The target was a polymerase nucleotidyl transferase domain-containing protein from Bacteroidota.

Target sequence: MKTISKNITGNKLLMKIKSLVKTLTPDATLILYGSYARGDNRPDSDIDLLILLNKQKITMNEEHIIKYPLYDLAIETGQIISALVLPKDKWEQKHSITPFYENIQNEGIIL

Starting minibinder sequence: MKEKLRRFFKMLIRYLYKKSGLSEDKAYEKAYEFLIRYMRIRKKAGLSEDEAVEIVMEEIEEFIKKQ

The two are predicted to dock like this:
């Protein structure tokens, strides 16, 4: 995992996303990945989020309580926000052998 | 810009819910996927709103046929 940088803490939308997710689910781990985490984002780049919930499984309603406010923010700002919501236990147990898990470990930033 | 995008999103939700057999929650999720597709088409090729809507609606019809 990469250390959070000034470019990220100075980004008003990323800090708004951090604040929103912390309000919606205080226990979650919010991980920024993709071009915004690498620092090679363009103005039209997606904001890619991985949200790990501290539970073994989640219902569709629990997932939507987090995703729907993020969708509203994306519409309001015109910024594409892609959010993947997973149980933390499944992420660490089932996803750990995937290239995606490796990419998150290498470039991901906890917000 | 956000008002037009909201109206389009609401239309997509309603259209998918009515036409695809998806539950309300799944129609909402799918509508967001198509909204993202619309936003990318508008940005990538510089297509007009009408052109981007046409492309997205064609893709929606293909999705519906496979349900």

All structures and changes in binding described here were computed, not measured.

The first variant changed the binder's Arg40 to His, removing a helix 2 arginine that formed a salt bridge with the target's Asp46. The result was poorer predicted binding than for the parent, the best design so far. The variant could not be placed reliably on the target. Histidine, shorter and mostly uncharged, was probably unable to sustain the bridge.

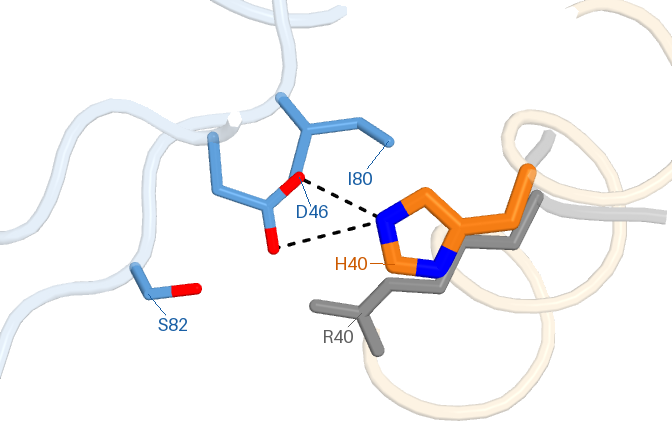
Arg40 to His near target Asp46, Ile80 and Ser82, with the old side chain gray, the new one orange and target residues blue. Only one of the repeated predictions is pictured each time, with dashes for its possible hydrogen bonds; the text follows the consensus of the predictions, so the two can differ.

Leu35 to Lys and Met39 to Leu were paired in helix 2, where the leucine had rested against the target's Ile75 and the methionine against its Gly78 and Ile80. When both entered the parent, predicted binding declined, and no dependable complex emerged. A charge beside Ile75 may have been costly, as may the shorter reach at position 39.

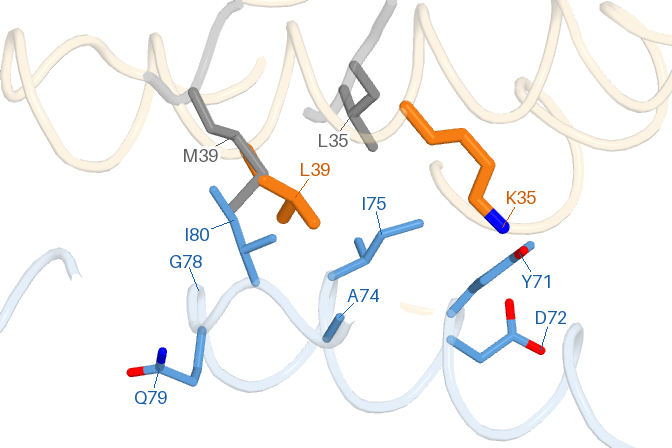
Leu35 to Lys and Met39 to Leu, with target Ile75, Gly78 and Ile80.

Glu29 to Ser replaced a helix 2 residue that lay near the like-charged target Glu63 but also packed and hydrogen bonded with the target's Tyr71. The mutation was expected to lower affinity, and the binder's position became uncertain. Serine was perhaps too short to keep the favorable contacts, outweighing any relief from repulsion.

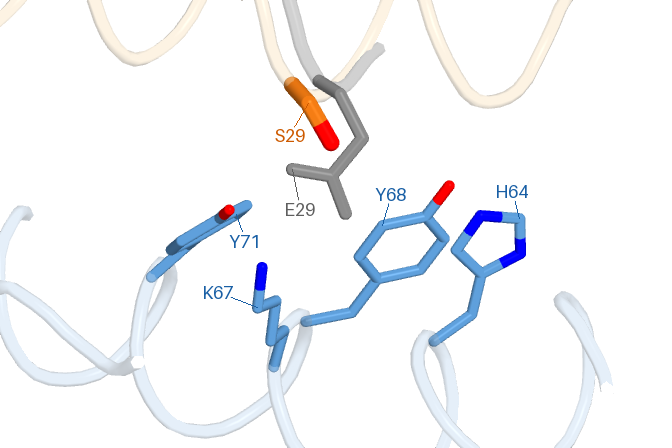
Glu29 to Ser, with target His64, Tyr68 and Tyr71.

Tyr28 to Ile and Lys44 to Arg were combined in helix 2. The tyrosine had lain against the target's Tyr68 and Tyr71, while the lysine had no lasting contact. The modelled interaction benefited greatly, and this variant became the parent. Ile28 kept both aromatic partners and Arg44 gained a salt bridge with the target's Asp46, although the binder's Glu29 lost its contacts with Tyr71. The added bridge and a more compact side chain against the rings were both plausible causes, and neither was tested alone.

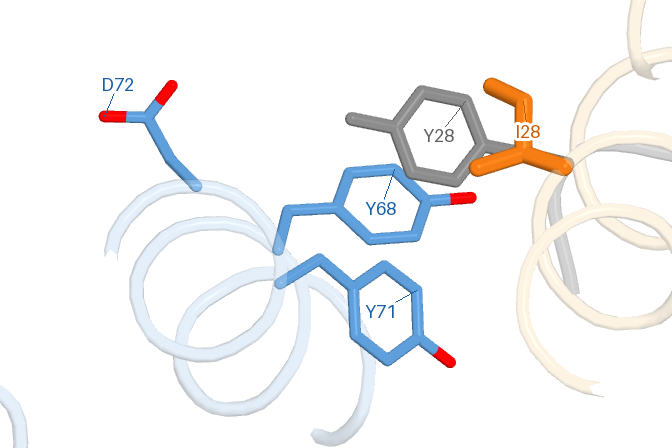
Tyr28 to Ile, with target Tyr68, Tyr71 and Asp72.

Arg6 to Ile, in helix 1, accompanied Lys26 to Asp, in helix 2. The arginine had formed salt bridges with the target's Asp72 and Glu76 and leaned on its Ile75, whereas the lysine only grazed its Met60. Predicted binding was far worse than the parent's, with no well-defined complex. Loss of the bridges was the likelier cause, though the charge reversal at position 26 may have contributed.

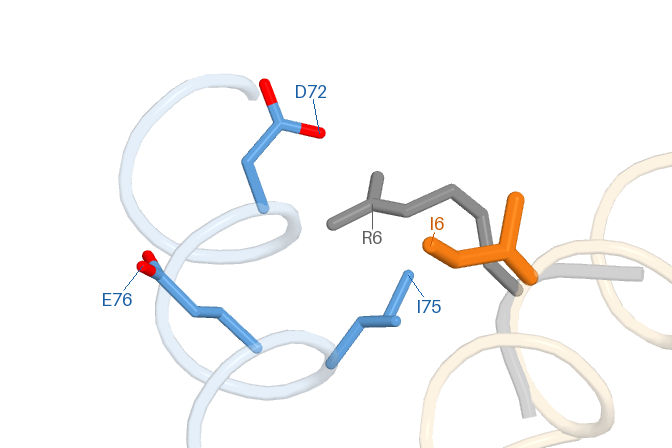
Arg6 to Ile, with target Asp72, Ile75 and Glu76.

Glu29 to Asp shortened a binder side chain that now hydrogen bonded to the target's His64 and still lay near its Glu63. The outcome was greatly improved predicted binding, and the mutation was carried forward. Asp29 hydrogen bonded to both His64 and Tyr71 of the target and packed against His64, while the binder's Arg44 gained a salt bridge with target Asp44. The like charge remained nearby, so the advantage probably came from a better-positioned carboxylate, which serine could not have supplied.

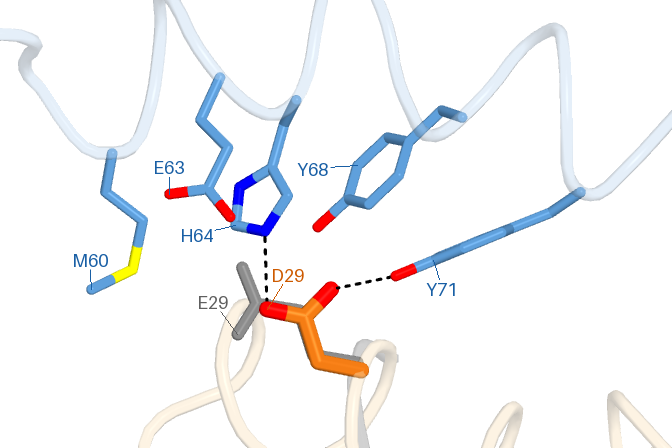
Glu29 to Asp, with target Glu63, His64 and Tyr71.

Arg40 to Lys altered a binder residue that, in this parent, paired with the target's Asp46 and touched its Ile80. With lysine in place, computed binding weakened. Both contacts survived, but the binder's Lys43 no longer packed against target Asp44. Charge alone seemed insufficient, perhaps because arginine's broad guanidinium group offers more hydrogen bonds and more surface.

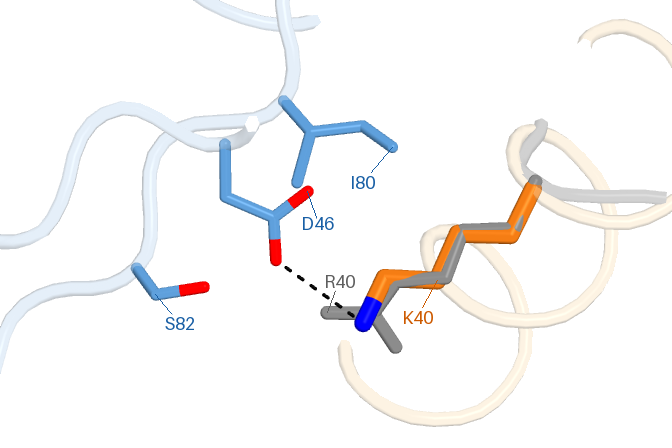
Arg40 to Lys, with target Asp46, Ile80 and Ser82.

Leu5 to Asp was tested with Tyr32 to Phe. The helix 1 leucine had contacted the target's Ile75, and the helix 2 tyrosine had packed against its Tyr71 and Ala74 while hydrogen bonding to the backbone of its Ile81. The pair was expected to lower affinity sharply, and no reliable pose was found. Either a carboxylate against a nonpolar surface or the loss of the tyrosine hydroxyl could have been responsible.

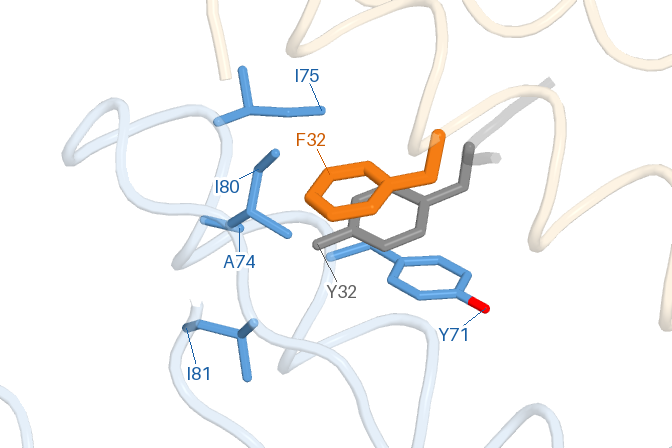
Tyr32 to Phe, with target Tyr71, Ala74 and Ile81.

Tyr32 to His removed the same binder tyrosine, this time alongside Arg44 to Ile. The arginine had formed salt bridges with the target's Asp44 and Asp46 and a hydrogen bond to the Asp44 backbone. The predicted interaction suffered severely, and the binder's placement was unresolved. Isoleucine could make none of those polar contacts, and histidine probably fell short of the target's Ile81, so both mutations were suspect.

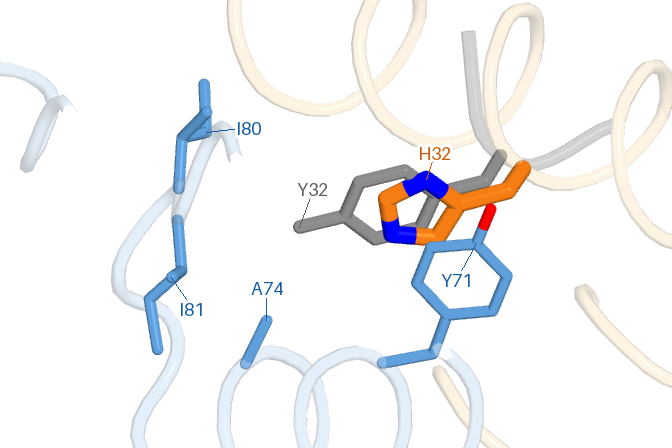
Tyr32 to His, with target Tyr71, Ala74 and Ile81.

Arg6 to Glu and Phe9 to Tyr changed two helix 1 residues that covered the target's Ile75, the arginine also pairing with its Asp72. Modelled binding fell far below the parent's. Tyr9 still packed against Ile75, but Glu6 only brushed it and made no salt bridge. The binder's Asp29 also ceased to lie near target Glu63. A negative charge facing Asp72 was the most plausible cause, although the added hydroxyl was not assessed separately.

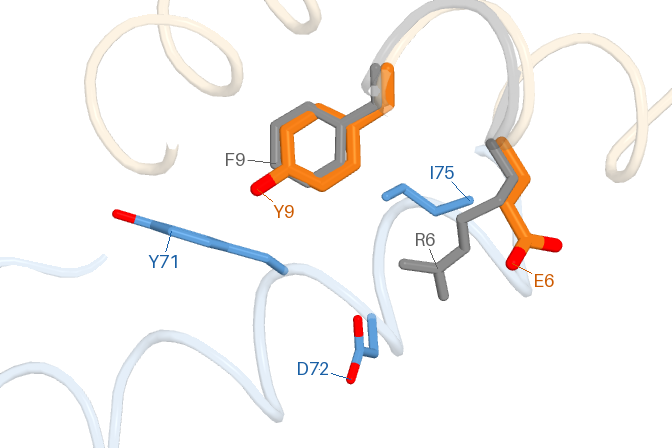
Arg6 to Glu and Phe9 to Tyr, with target Tyr71, Asp72 and Ile75.

Arg6 to His was combined with Leu35 to Gln, again replacing the binder's partner for target Asp72, along with a leucine that shared its contact with target Ile75. The net result was much poorer predicted binding, without a trustworthy pose. The variant probably lost the salt bridge and made the cover over Ile75 more polar, and these effects could not be separated.

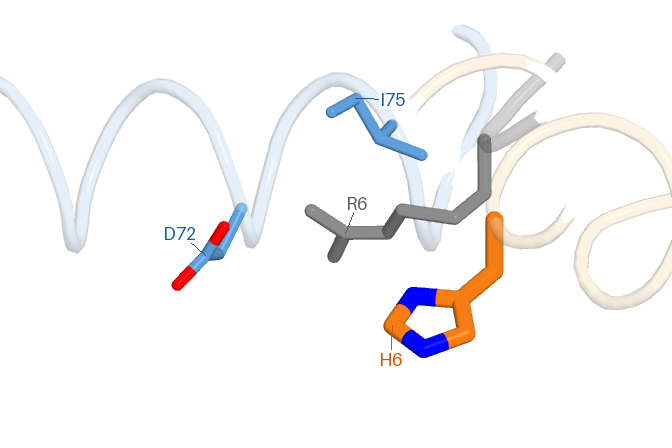
Arg6 to His, with target Asp72 and Ile75.

Arg6 to Gln, made alone, put a neutral side chain where the binder had engaged the target's Asp72 and Ile75. On its introduction into the parent, predicted binding declined. Gln6 preserved the Ile75 contact but not the salt bridge, and the binder's Asp29 again lost its proximity to target Glu63. This supported the inference, consistent with all the other replacements of Arg6, that the positive charge mattered.

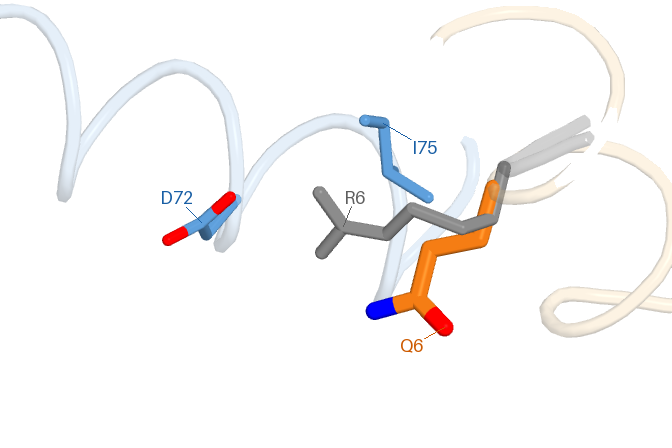
Arg6 to Gln, with target Asp72 and Ile75.

Phe9 to Ile was paired with Arg40 to Lys, affecting one binder contact with the target's Ile75 and others with its Asp46 and Ile80. These mutations were expected to reduce affinity greatly, and the complex could not be modelled with confidence. Because Lys40 alone had cost less in the same parent, Ile9 probably added to the loss, perhaps by covering Ile75 less fully than an aromatic ring.

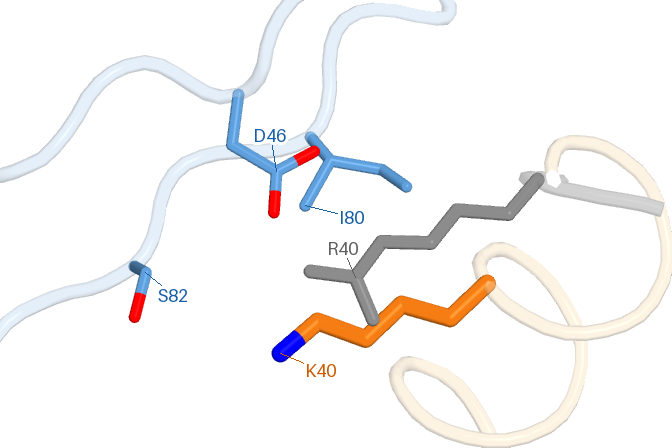
Arg40 to Lys, with target Asp46, Ile80 and Ser82.

Asp25 to Trp enlarged a helix 2 residue that sat against the target's Met60 and His64. The computed interaction suffered. Trp25 kept both contacts and also reached the target's Tyr68, so the contacts did not explain the decline. A larger footprint was evidently no guarantee of a better design.

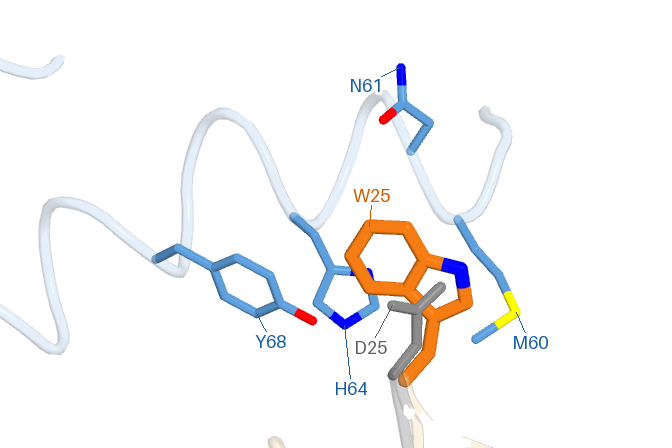
Asp25 to Trp, with target Met60, His64 and Tyr68.

Lys2 to Ala, in helix 1, came with Ile36 to Leu, in helix 2. The lysine had touched the target's Glu76 without forming a salt bridge, and the isoleucine had packed against its Ile80. Predicted binding was better than the parent's, and both mutations were retained. Each new residue kept its predecessor's partner, leaving no obvious explanation in the contacts. Alanine and leucine both favor helices, which may have helped, but neither could be credited individually.

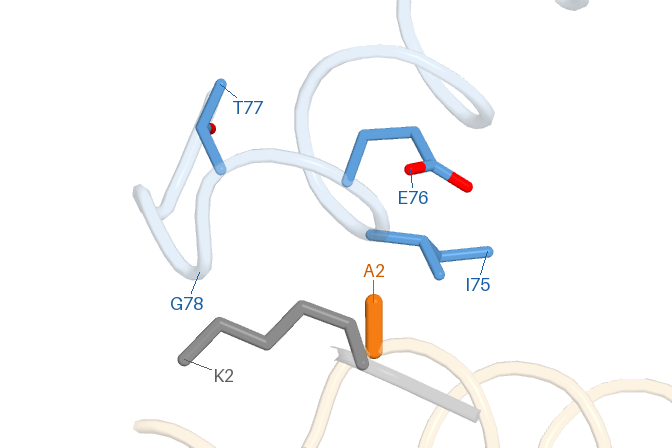
Lys2 to Ala, with target Ile75 and Glu76.

Glu24 to Leu, in helix 2, and Lys66 to Gln, in helix 3, replaced binder residues with no persistent target contact. Predicted binding was essentially unaffected, and the parent was kept. Neither new side chain engaged the target, which probably explained the tolerance.

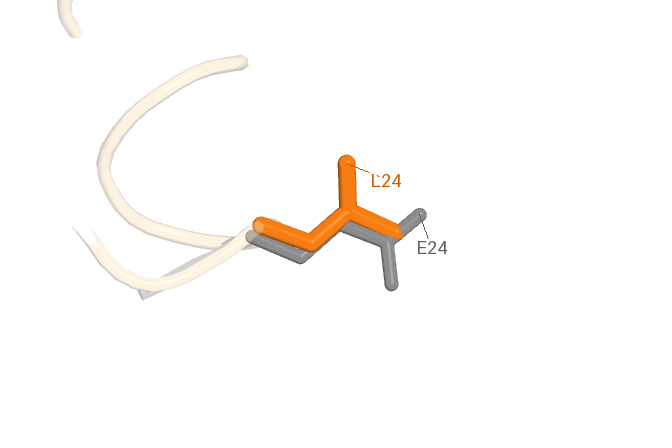
Glu24 to Leu, with no target residue near enough to be drawn.

Arg40 to Leu put a nonpolar residue where the binder had contacted the target's Asp46 and Ile80. In this parent, the mutation caused a steep fall in predicted binding. Leu40 made no salt bridge and scarcely reached Ile80, and the binder's Arg44 stopped packing against target Asp44. Together with the histidine and lysine variants, this suggested that the site needed arginine's combination of reach, charge and shape.

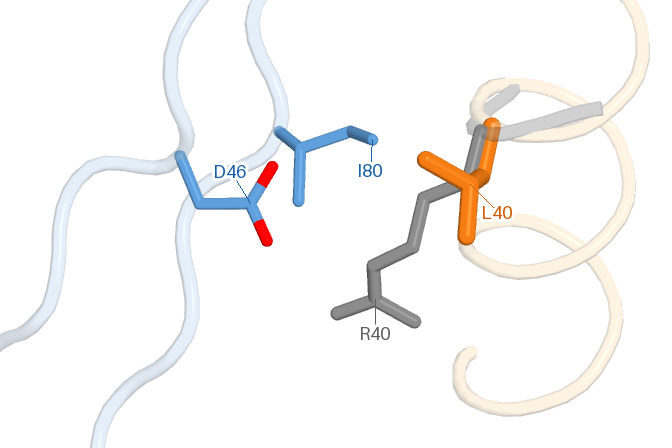
Arg40 to Leu, with target Asp46 and Ile80.

The best design overall carried Lys2 to Ala, Tyr28 to Ile, Glu29 to Asp, Ile36 to Leu and Lys44 to Arg. Its interface was modelled with confidence, and it was predicted to bind far better than the starting design.

Final sequence: MAEKLRRFFKMLIRYLYKKSGLSEDKAIDKAYEFLLRYMRIRKRAGLSEDEAVEIVMEEIEEFIKKQ

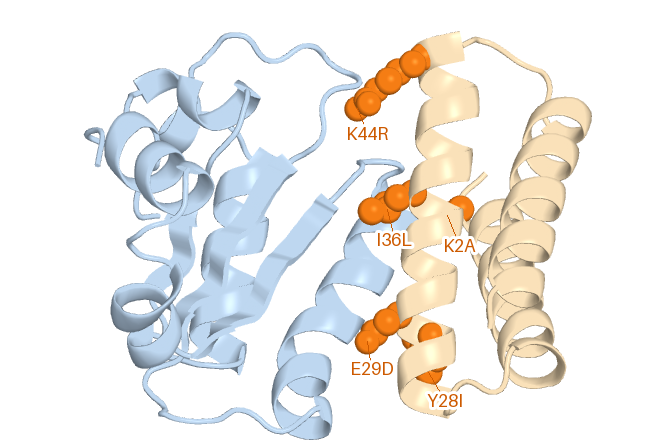
The final complex, with the target pale blue, the binder pale orange and side chains that differ from the start shown as orange spheres.

The predictions favored a nonpolar core flanked by arginines. In the core, the binder's Leu5, Phe9 and Leu35 covered the target's Ile75, its Leu36 and Met39 met target Ile80, and its Ile28 lay against target Tyr68 and Tyr71. Binder Tyr32 combined packing with a hydrogen bond to the target's Ile81 backbone, though support for these residues came only from paired mutations. On the flanks, the models favored binder Arg6 facing target Asp72 and Glu76, and binder Arg40 and Arg44 facing the loop that carries target Asp44 and Asp46. At binder position 29 they preferred aspartate, which bonded to the target's His64 and Tyr71 despite the nearby Glu63. They argued against removing the charge at binder position 6, replacing Arg40 even with lysine, placing serine at 29 or tryptophan at 25, and, less certainly, introducing charged or polar side chains at 5 and 35 beside the target's Ile75.